# Interface edits in a minibinder against a Sphingobacterium outer membrane protein

## The starting design

The starting design is a helical minibinder of 92 residues, modelled against an outer membrane protein of Sphingobacterium that contains a beta-barrel domain. It rests on the target through its first helix, its third helix and the loop leading into the third.

Target sequence, which may be one domain of the protein: MKKIIFIVLVSLISLEGYGQENMQKKSEIRVGYGLIPVQEIGTMLGEGIFMGLLGREVEHSSGTGTFTAGYSRNLNKRLSIGIDGFYGKNTVSYKDDLGDSKWNVFGGLLNMQYSYLNKIKLKLYGKGGLGYAKFNNRQKEDRASFGALSYQFTPIAIRYGNKIGVYGEFGFGYLGIANVGISLKL

Starting binder sequence: SEALERAAALFAEGWAFFFENARLAHELREEGRIPPDWPEGHASTREFIERLKRELGGRSAAAGLMIHALEQNIKYVERLVEERREEEARRQ

Structure prediction before any mutation:
């Protein structure tokens, strides 16, 4: 069953690419900002809990949220496929002198979007994505890094505008529980 | 599913190693003595870290965070031990 679904999806994408000869706007670029991305919660809460059990006292923590940029292309009137990139930083500060823990998380994901409503100036859609993220940590002279799968689940999103628009995406994942920004149709 | 049960067991084992390293850090801080079992506990934690990397590394952010935390625990305990040995050397 999974192989059949994959073959059907690849075939549909191929048919769309084969038939595209018109000079219609089929692409969109975006820049945005995400609130409460899951990787920020994970690093800040995870670090605080783990180090707290060792007896290290957290003074405070802070994060930037996530900055995002994306590109998507319409496959048909309802479906789009694209990529998103994300970048964010956060810091966990301790009362001791062993140094602050600084996190840098960046990566990308491949997304699919499904339009519930697609009017000239108004689009209501859902979005999902999978990809990869790099987590980097520095504490004084110590450095560590690891990779992980990235993801986004966005059941409800809205875009308002024509060539230039604003969007809001609401869900859970590496792009945040809320992601807002501007987009440009090409 | 079997994959979820295996992952849960690894995370439970990771917590057990985490509490063991918290105990070692506590004893070093409060008692100022190097626990006699610290080399074995330390080696066991390193072996678990390598197993966790093989099983879940690169897939799960939660696994990555646990690996990071356990590695930091080891470094913290090593630093405390080194400080105690230096203090002992100076008094002699």

From binder helix 1, W15, F18 and F19 cover the target's helical residues F50 and L53, while R29 hydrogen-bonds to the backbone of target L54. In the binder loop, the backbone of G58 hydrogen-bonds to target Y132, and that of R59 pairs with the backbone of target L149.

Binder helix 3 spans the target's strands and its helical region. Its A61 lies on target F135, its L65 sits among target G42, T43, W103 and F146, and its H68 meets target W103 and N137. Further along, binder A69 contacts target F50, binder N73 and Y76 contact target L54, and Y76 also reaches target L98.

All structures and effects described here come from computation, and none has been measured in an experiment. Each candidate is made from, and compared with, the best design so far, called the incumbent.

## The rim near target D142, L54 and L98

The first candidate carries K75A, which is predicted to diminish binding. The lysine, in binder helix 3, only grazes target D142, yet with alanine the complex can no longer be modelled with confidence. Losing a positive charge near the aspartate may matter, although so faint a contact hardly explains the result. The starting design remains the incumbent.

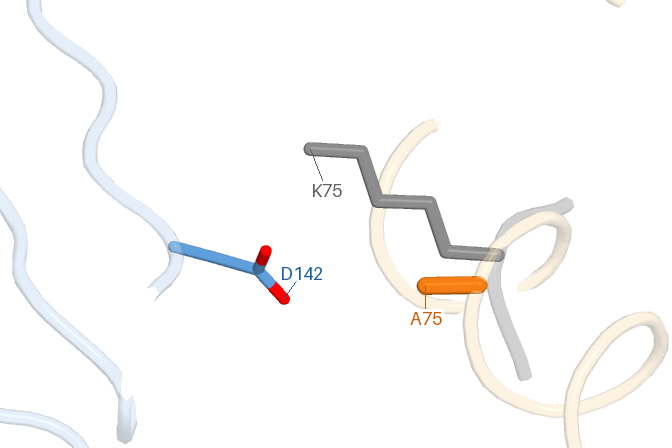
K75A is shown beside target D142, with the old side chain in gray, the new one in orange and the target's residues in blue. Here and below, any dashes link polar atoms that lie close in one sampled model; the text counts only contacts that most of the models share.

A25V, in binder helix 1, is computed to be favorable. The alanine scarcely reaches target L54, whereas valine packs against it. The added methyl groups probably fill a small gap beside the leucine and bury more nonpolar surface. This candidate becomes the incumbent.

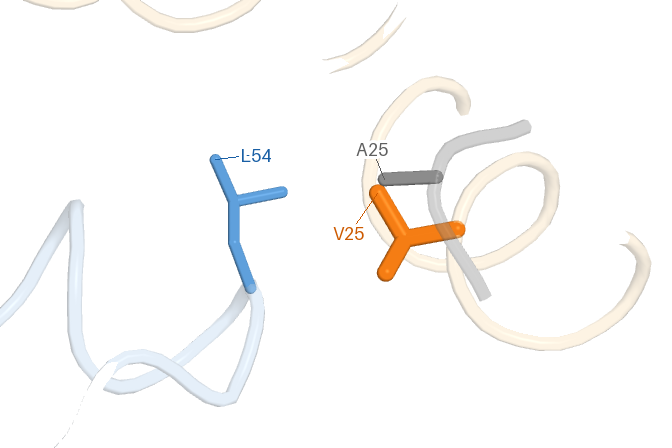
Binder edit A25V is shown with target L54.

With Y76F, predicted affinity is essentially unchanged. In the incumbent, this helix 3 tyrosine packs on target L98, and the phenylalanine lies against target L54 and R56 as well. The wider contact brings no evident benefit, and the hydroxyl appears dispensable so long as the ring is present. Tyrosine is retained.

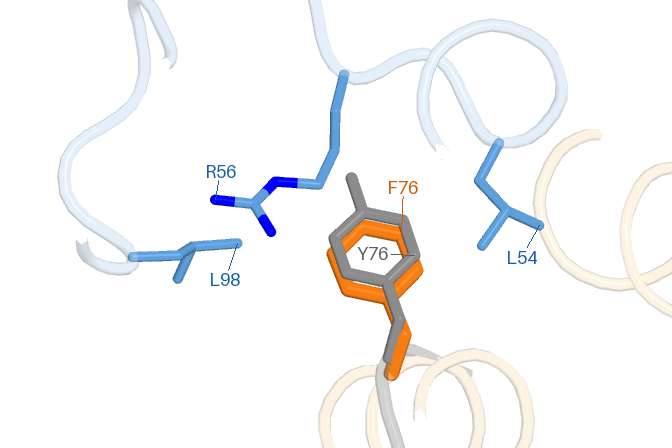
Y76F appears among target L54, R56 and L98.

## The binder loop and the center of the interface

The candidate G58I/R59Y/G64Y is expected to be a much weaker binder. Before the edits, binder loop residues G58 and R59 make backbone hydrogen bonds to target Y132 and L149, and G64 in helix 3 lightly touches target F146. Afterwards, no reliable binding arrangement emerges. Glycine permits close approach and unusual backbone angles, so replacing two glycines with bulky residues may crowd the target's strands or distort the loop. No single edit can be blamed, and all three are discarded.

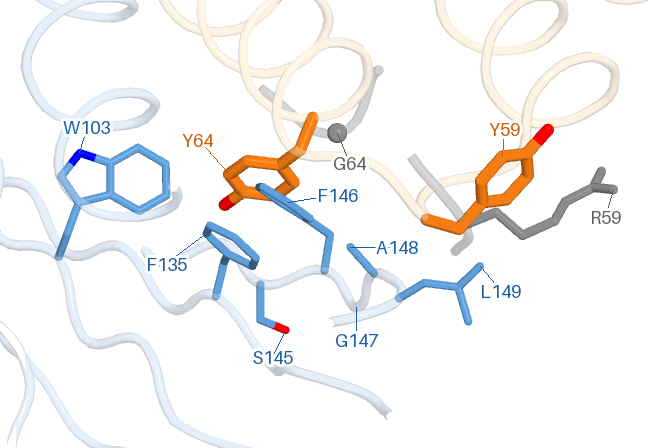
G64Y and R59Y are shown with the variant laid onto the earlier design's pose, near target W103, F135 and S145 to L149.

When F18M is made in binder helix 1, the modelled interface improves. Methionine packs on target F50, as the phenylalanine does, but its neighbors gain contacts: binder W15 now reaches target I49, and binder A22 reaches target L53. A flexible nonpolar chain may let the helix settle more closely than a rigid ring allows. F18M joins A25V in the incumbent.

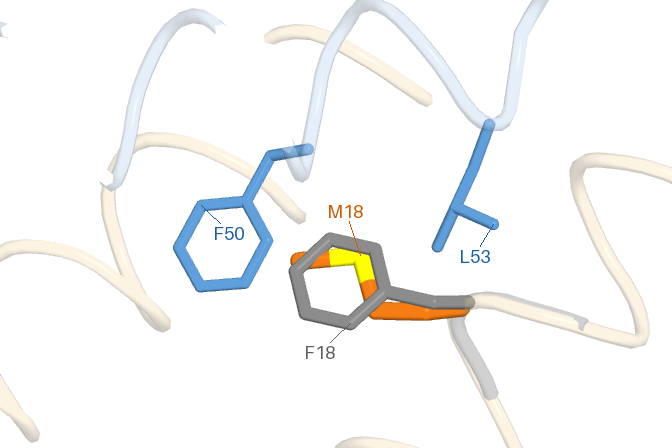
F18M is shown next to target F50 and L53.

A69G leaves predicted binding about where it is. The alanine in binder helix 3 packs on target F50, while glycine only brushes target F50 and M51. The methyl group therefore seems to contribute little in this setting, and the incumbent stands.

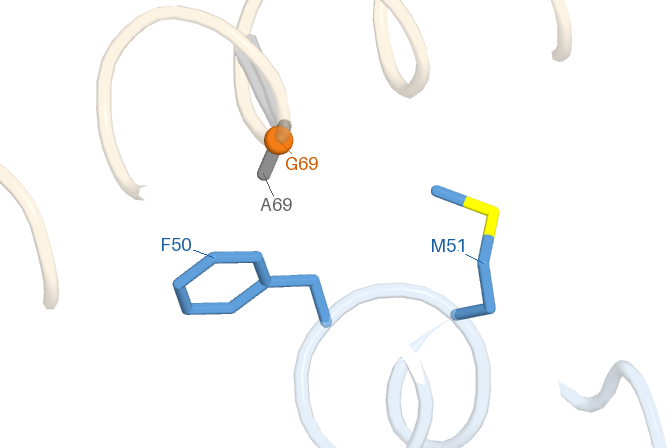
The view of A69G includes target F50 and M51.

L65W is computed to be strongly unfavorable. The binder's leucine fits among target G42, T43, W103 and F146. Tryptophan keeps all but G42 and extends toward target G46, E47 and F50. Binder H68 gains a hydrogen bond to target E47, and binder Q72 meets target M51, but binder A61 leaves target F135 and H68 leaves target N137. This rearrangement suggests that the indole is too large for the site and shifts helix 3 away from the strands. Leucine stays.

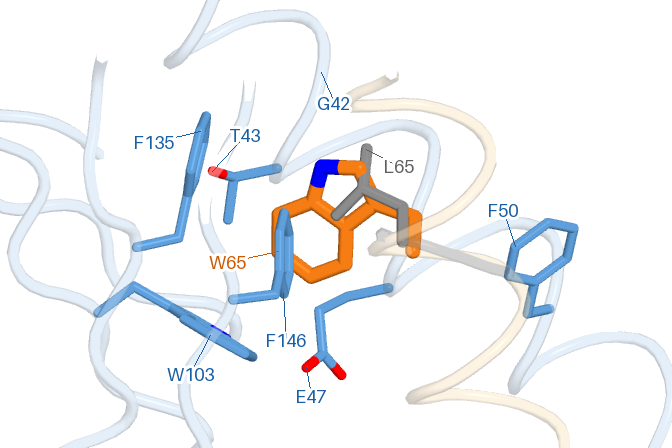
L65W is drawn with target G42, T43, E47, F50, W103, F135 and F146.

For G58A/S60Y/A69G, predicted affinity is far lower. In the incumbent, binder G58 hydrogen-bonds to target Y132, binder S60 skims target A148, and binder A69 rests on target F50. The candidate cannot be placed on the target with any certainty. Because A69G alone is neutral, suspicion falls on the two loop edits, whose effects cannot be separated. Both candidates that replace G58 lose a dependable pose, consistent with a need for glycine there, though each also adds bulk nearby. None of these edits is kept.

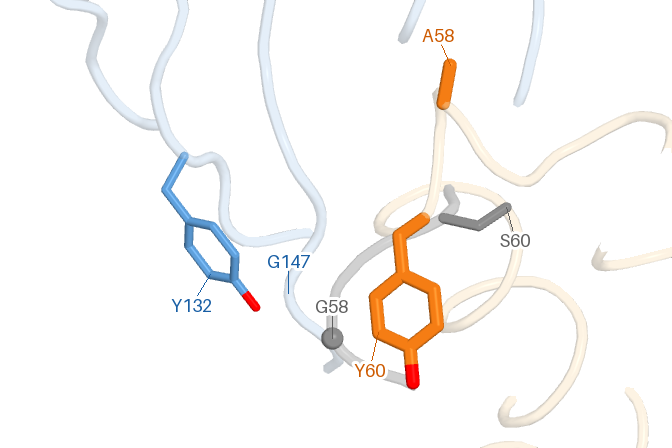
S60Y and G58A are shown near target Y132 and G147, with the variant laid onto the earlier design's pose.

## Binder helix 1 against target I49, F50 and L53

W15F has no appreciable effect on predicted binding. The binder's tryptophan by now spans target I49, F50 and L53, whereas phenylalanine packs only on F50. Since the smaller footprint costs nothing evident, the reach of the indole is probably not essential. The incumbent is unchanged.

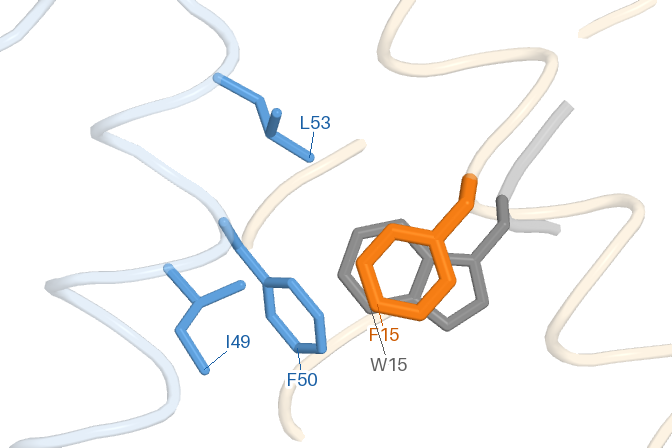
W15F is shown against target I49, F50 and L53.

F19Y is likewise computed to be neutral. Either ring at this binder position packs on target L53, and the added hydroxyl finds no new partner on the target. The shared aromatic surface presumably does the work, and phenylalanine remains.

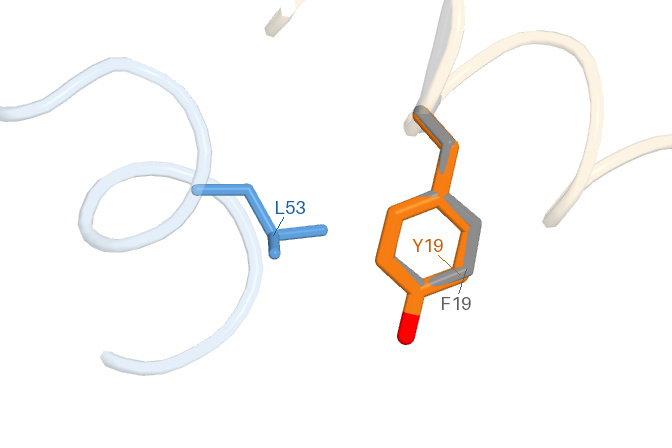
F19Y is pictured with target L53.

With M18E, the modelled interface deteriorates. Glutamate still lies on target F50, as methionine does, but binder W15 loses target I49 and L53, and the more distant binder R79 loses target L98. A carboxylate is costly to bury against a nonpolar patch, which may loosen the surrounding packing. Together with F18M, this suggests that position 18 benefits from flexibility only when the side chain is also hydrophobic. Methionine is kept.

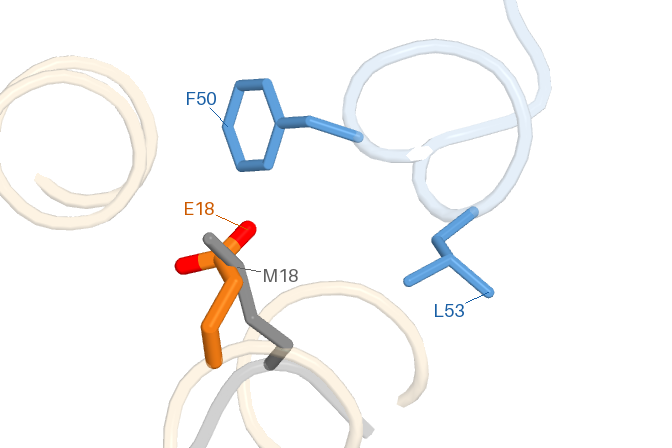
M18E is shown beside target F50 and L53.

## From target L149 along binder helix 3

W15F/R59I/A69G is predicted to boost binding. In the binder loop, isoleucine preserves the arginine's backbone hydrogen bond to target L149 and adds side-chain packing on that leucine. Binder position 15 withdraws from target I49, F50 and L53 to a light touch on I49, and G69 only grazes target F50. Around them, binder M66 and L70 gain contact with target F50 and binder M18 with target I49, while binder A22 loses target L53.

W15F and A69G are each neutral alone, which makes the new nonpolar contact at position 59 a plausible contributor. However, R59I is never tested by itself, and the two smaller side chains may together allow repacking around target F50. The gain belongs to the combination, and all three edits enter the incumbent.

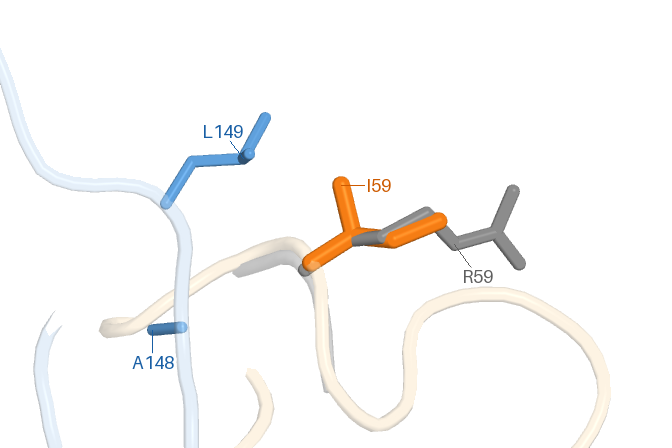
R59I is shown alongside target A148 and L149.

The L65F candidate is expected to be a weaker binder. Phenylalanine retains the leucine's contacts with target G42, T43, W103 and F146 and adds target F135, but a hydrogen bond present in the incumbent, from binder Q72 to target Q139, disappears. As with tryptophan, a ring seems to overfill this site and disturb the helix further along, despite touching more of the target. The edit is dropped.

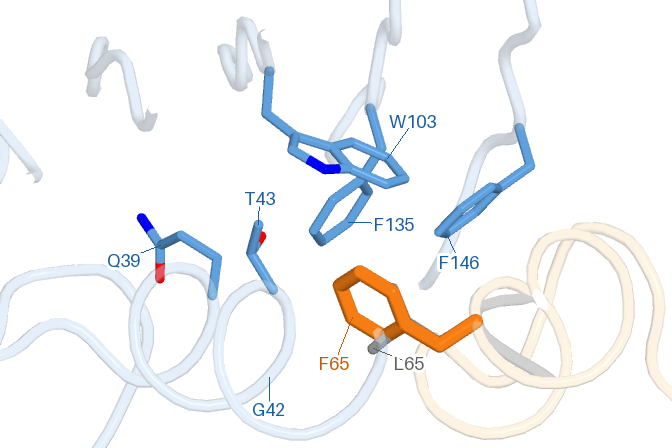
L65F is drawn among target Q39, G42, T43, W103, F135 and F146.

M18W/L65F/R79L is predicted to diminish binding greatly. Binder W18 covers target I49, F50 and L53, as methionine does, and adds a hydrogen bond to the backbone of F50. Binder F65 again adds target F135, and L79 packs on target L98, which the arginine hardly touches in this incumbent. Elsewhere, binder H68 gains a hydrogen bond to target E47, while binder L70 loses target F50.

L65F is already unfavorable alone, but the further decline cannot be assigned to either of the other edits. Crowding around target F50 is one possibility, as the mostly added contacts do not account for the result. The incumbent is retained.

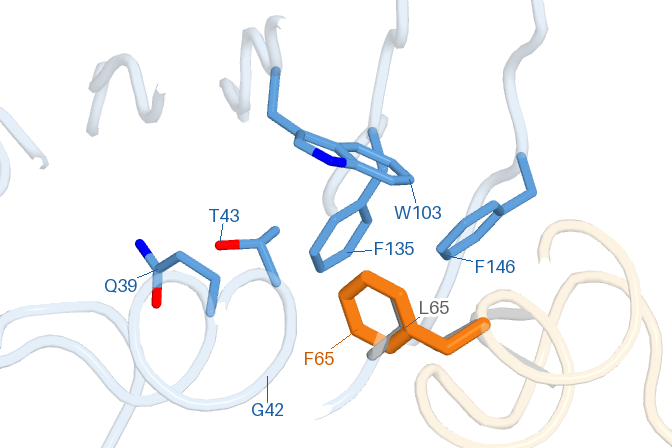
L65F, one of this candidate's edits, is shown with target Q39, G42, T43, W103, F135 and F146.

For Y76K, predicted affinity is lower. The binder's tyrosine lies against target L54, R56 and L98, whereas lysine makes only glancing contact with the two leucines. Binder A22 regains target L53, but binder M18, L70 and Q72 lose target I49, F50 and Q139, respectively. Given that phenylalanine is tolerated, the likely cause is loss of the ring, perhaps compounded by a positive charge near target R56. Tyrosine stays.

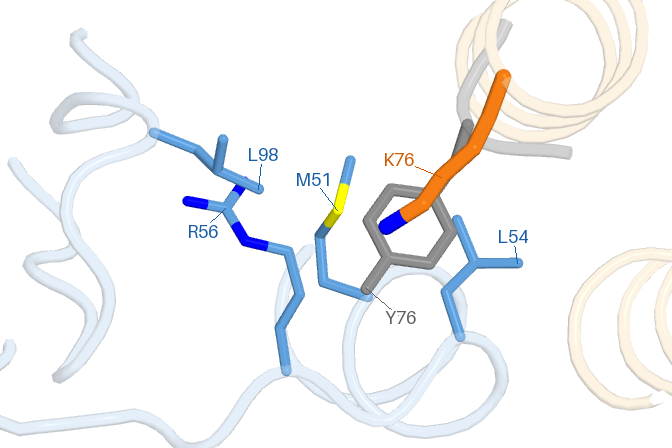
Y76K is shown with target M51, L54, R56 and L98.

## The resulting interface

The best design carries W15F/F18M/A25V/R59I/A69G. It is expected to be a much stronger binder than the starting design, and its interface is modelled with confidence.

Final binder sequence: SEALERAAALFAEGFAFMFENARLVHELREEGRIPPDWPEGHASTREFIERLKRELGGISAAAGLMIHGLEQNIKYVERLVEERREEEARRQ

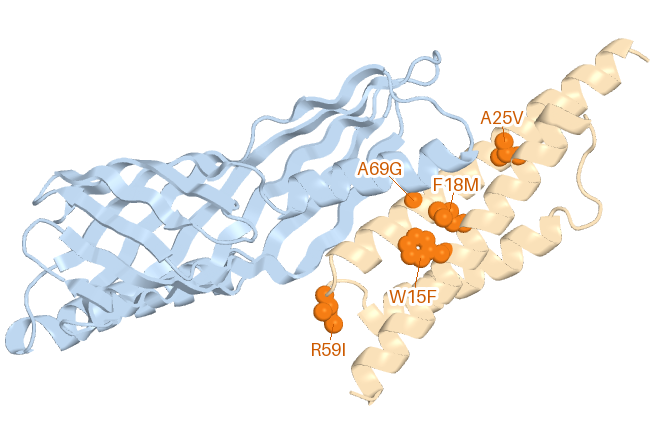
The whole final complex is shown with the target in pale blue, the binder in pale orange and the side chains that differ from the start as orange spheres.

On the target's helical patch of I49, F50, L53 and L54, the predictions favor closely fitted nonpolar side chains. These are a flexible methionine at binder position 18, valine at 25 and either phenylalanine or tyrosine at 19, with binder M66 and L70 on target F50 and binder N73 on target L54. Binder position 76 is best served by an aromatic ring against target L54, R56 and L98. Positions 15 and 69 tolerate smaller residues.

Toward the target's strands, the predictions favor leucine at binder position 65, beside target W103 and F146, with binder A61, H68 and Q72 keeping their contacts to target F135, N137 and Q139. The favored loop preserves its backbone hydrogen bonds to target Y132 and L149, with glycine at 58 and, as part of a combination, isoleucine at 59.

The predictions argue against aromatic rings at binder position 65, glutamate at 18, lysine at 76 and replacing K75 with alanine. They also disfavor the combinations that replace G58 and add bulk in or near the loop. Throughout, the modelled interface rewards a side chain that fits while leaving its neighbors well seated, and extra contacts alone do not ensure higher predicted affinity.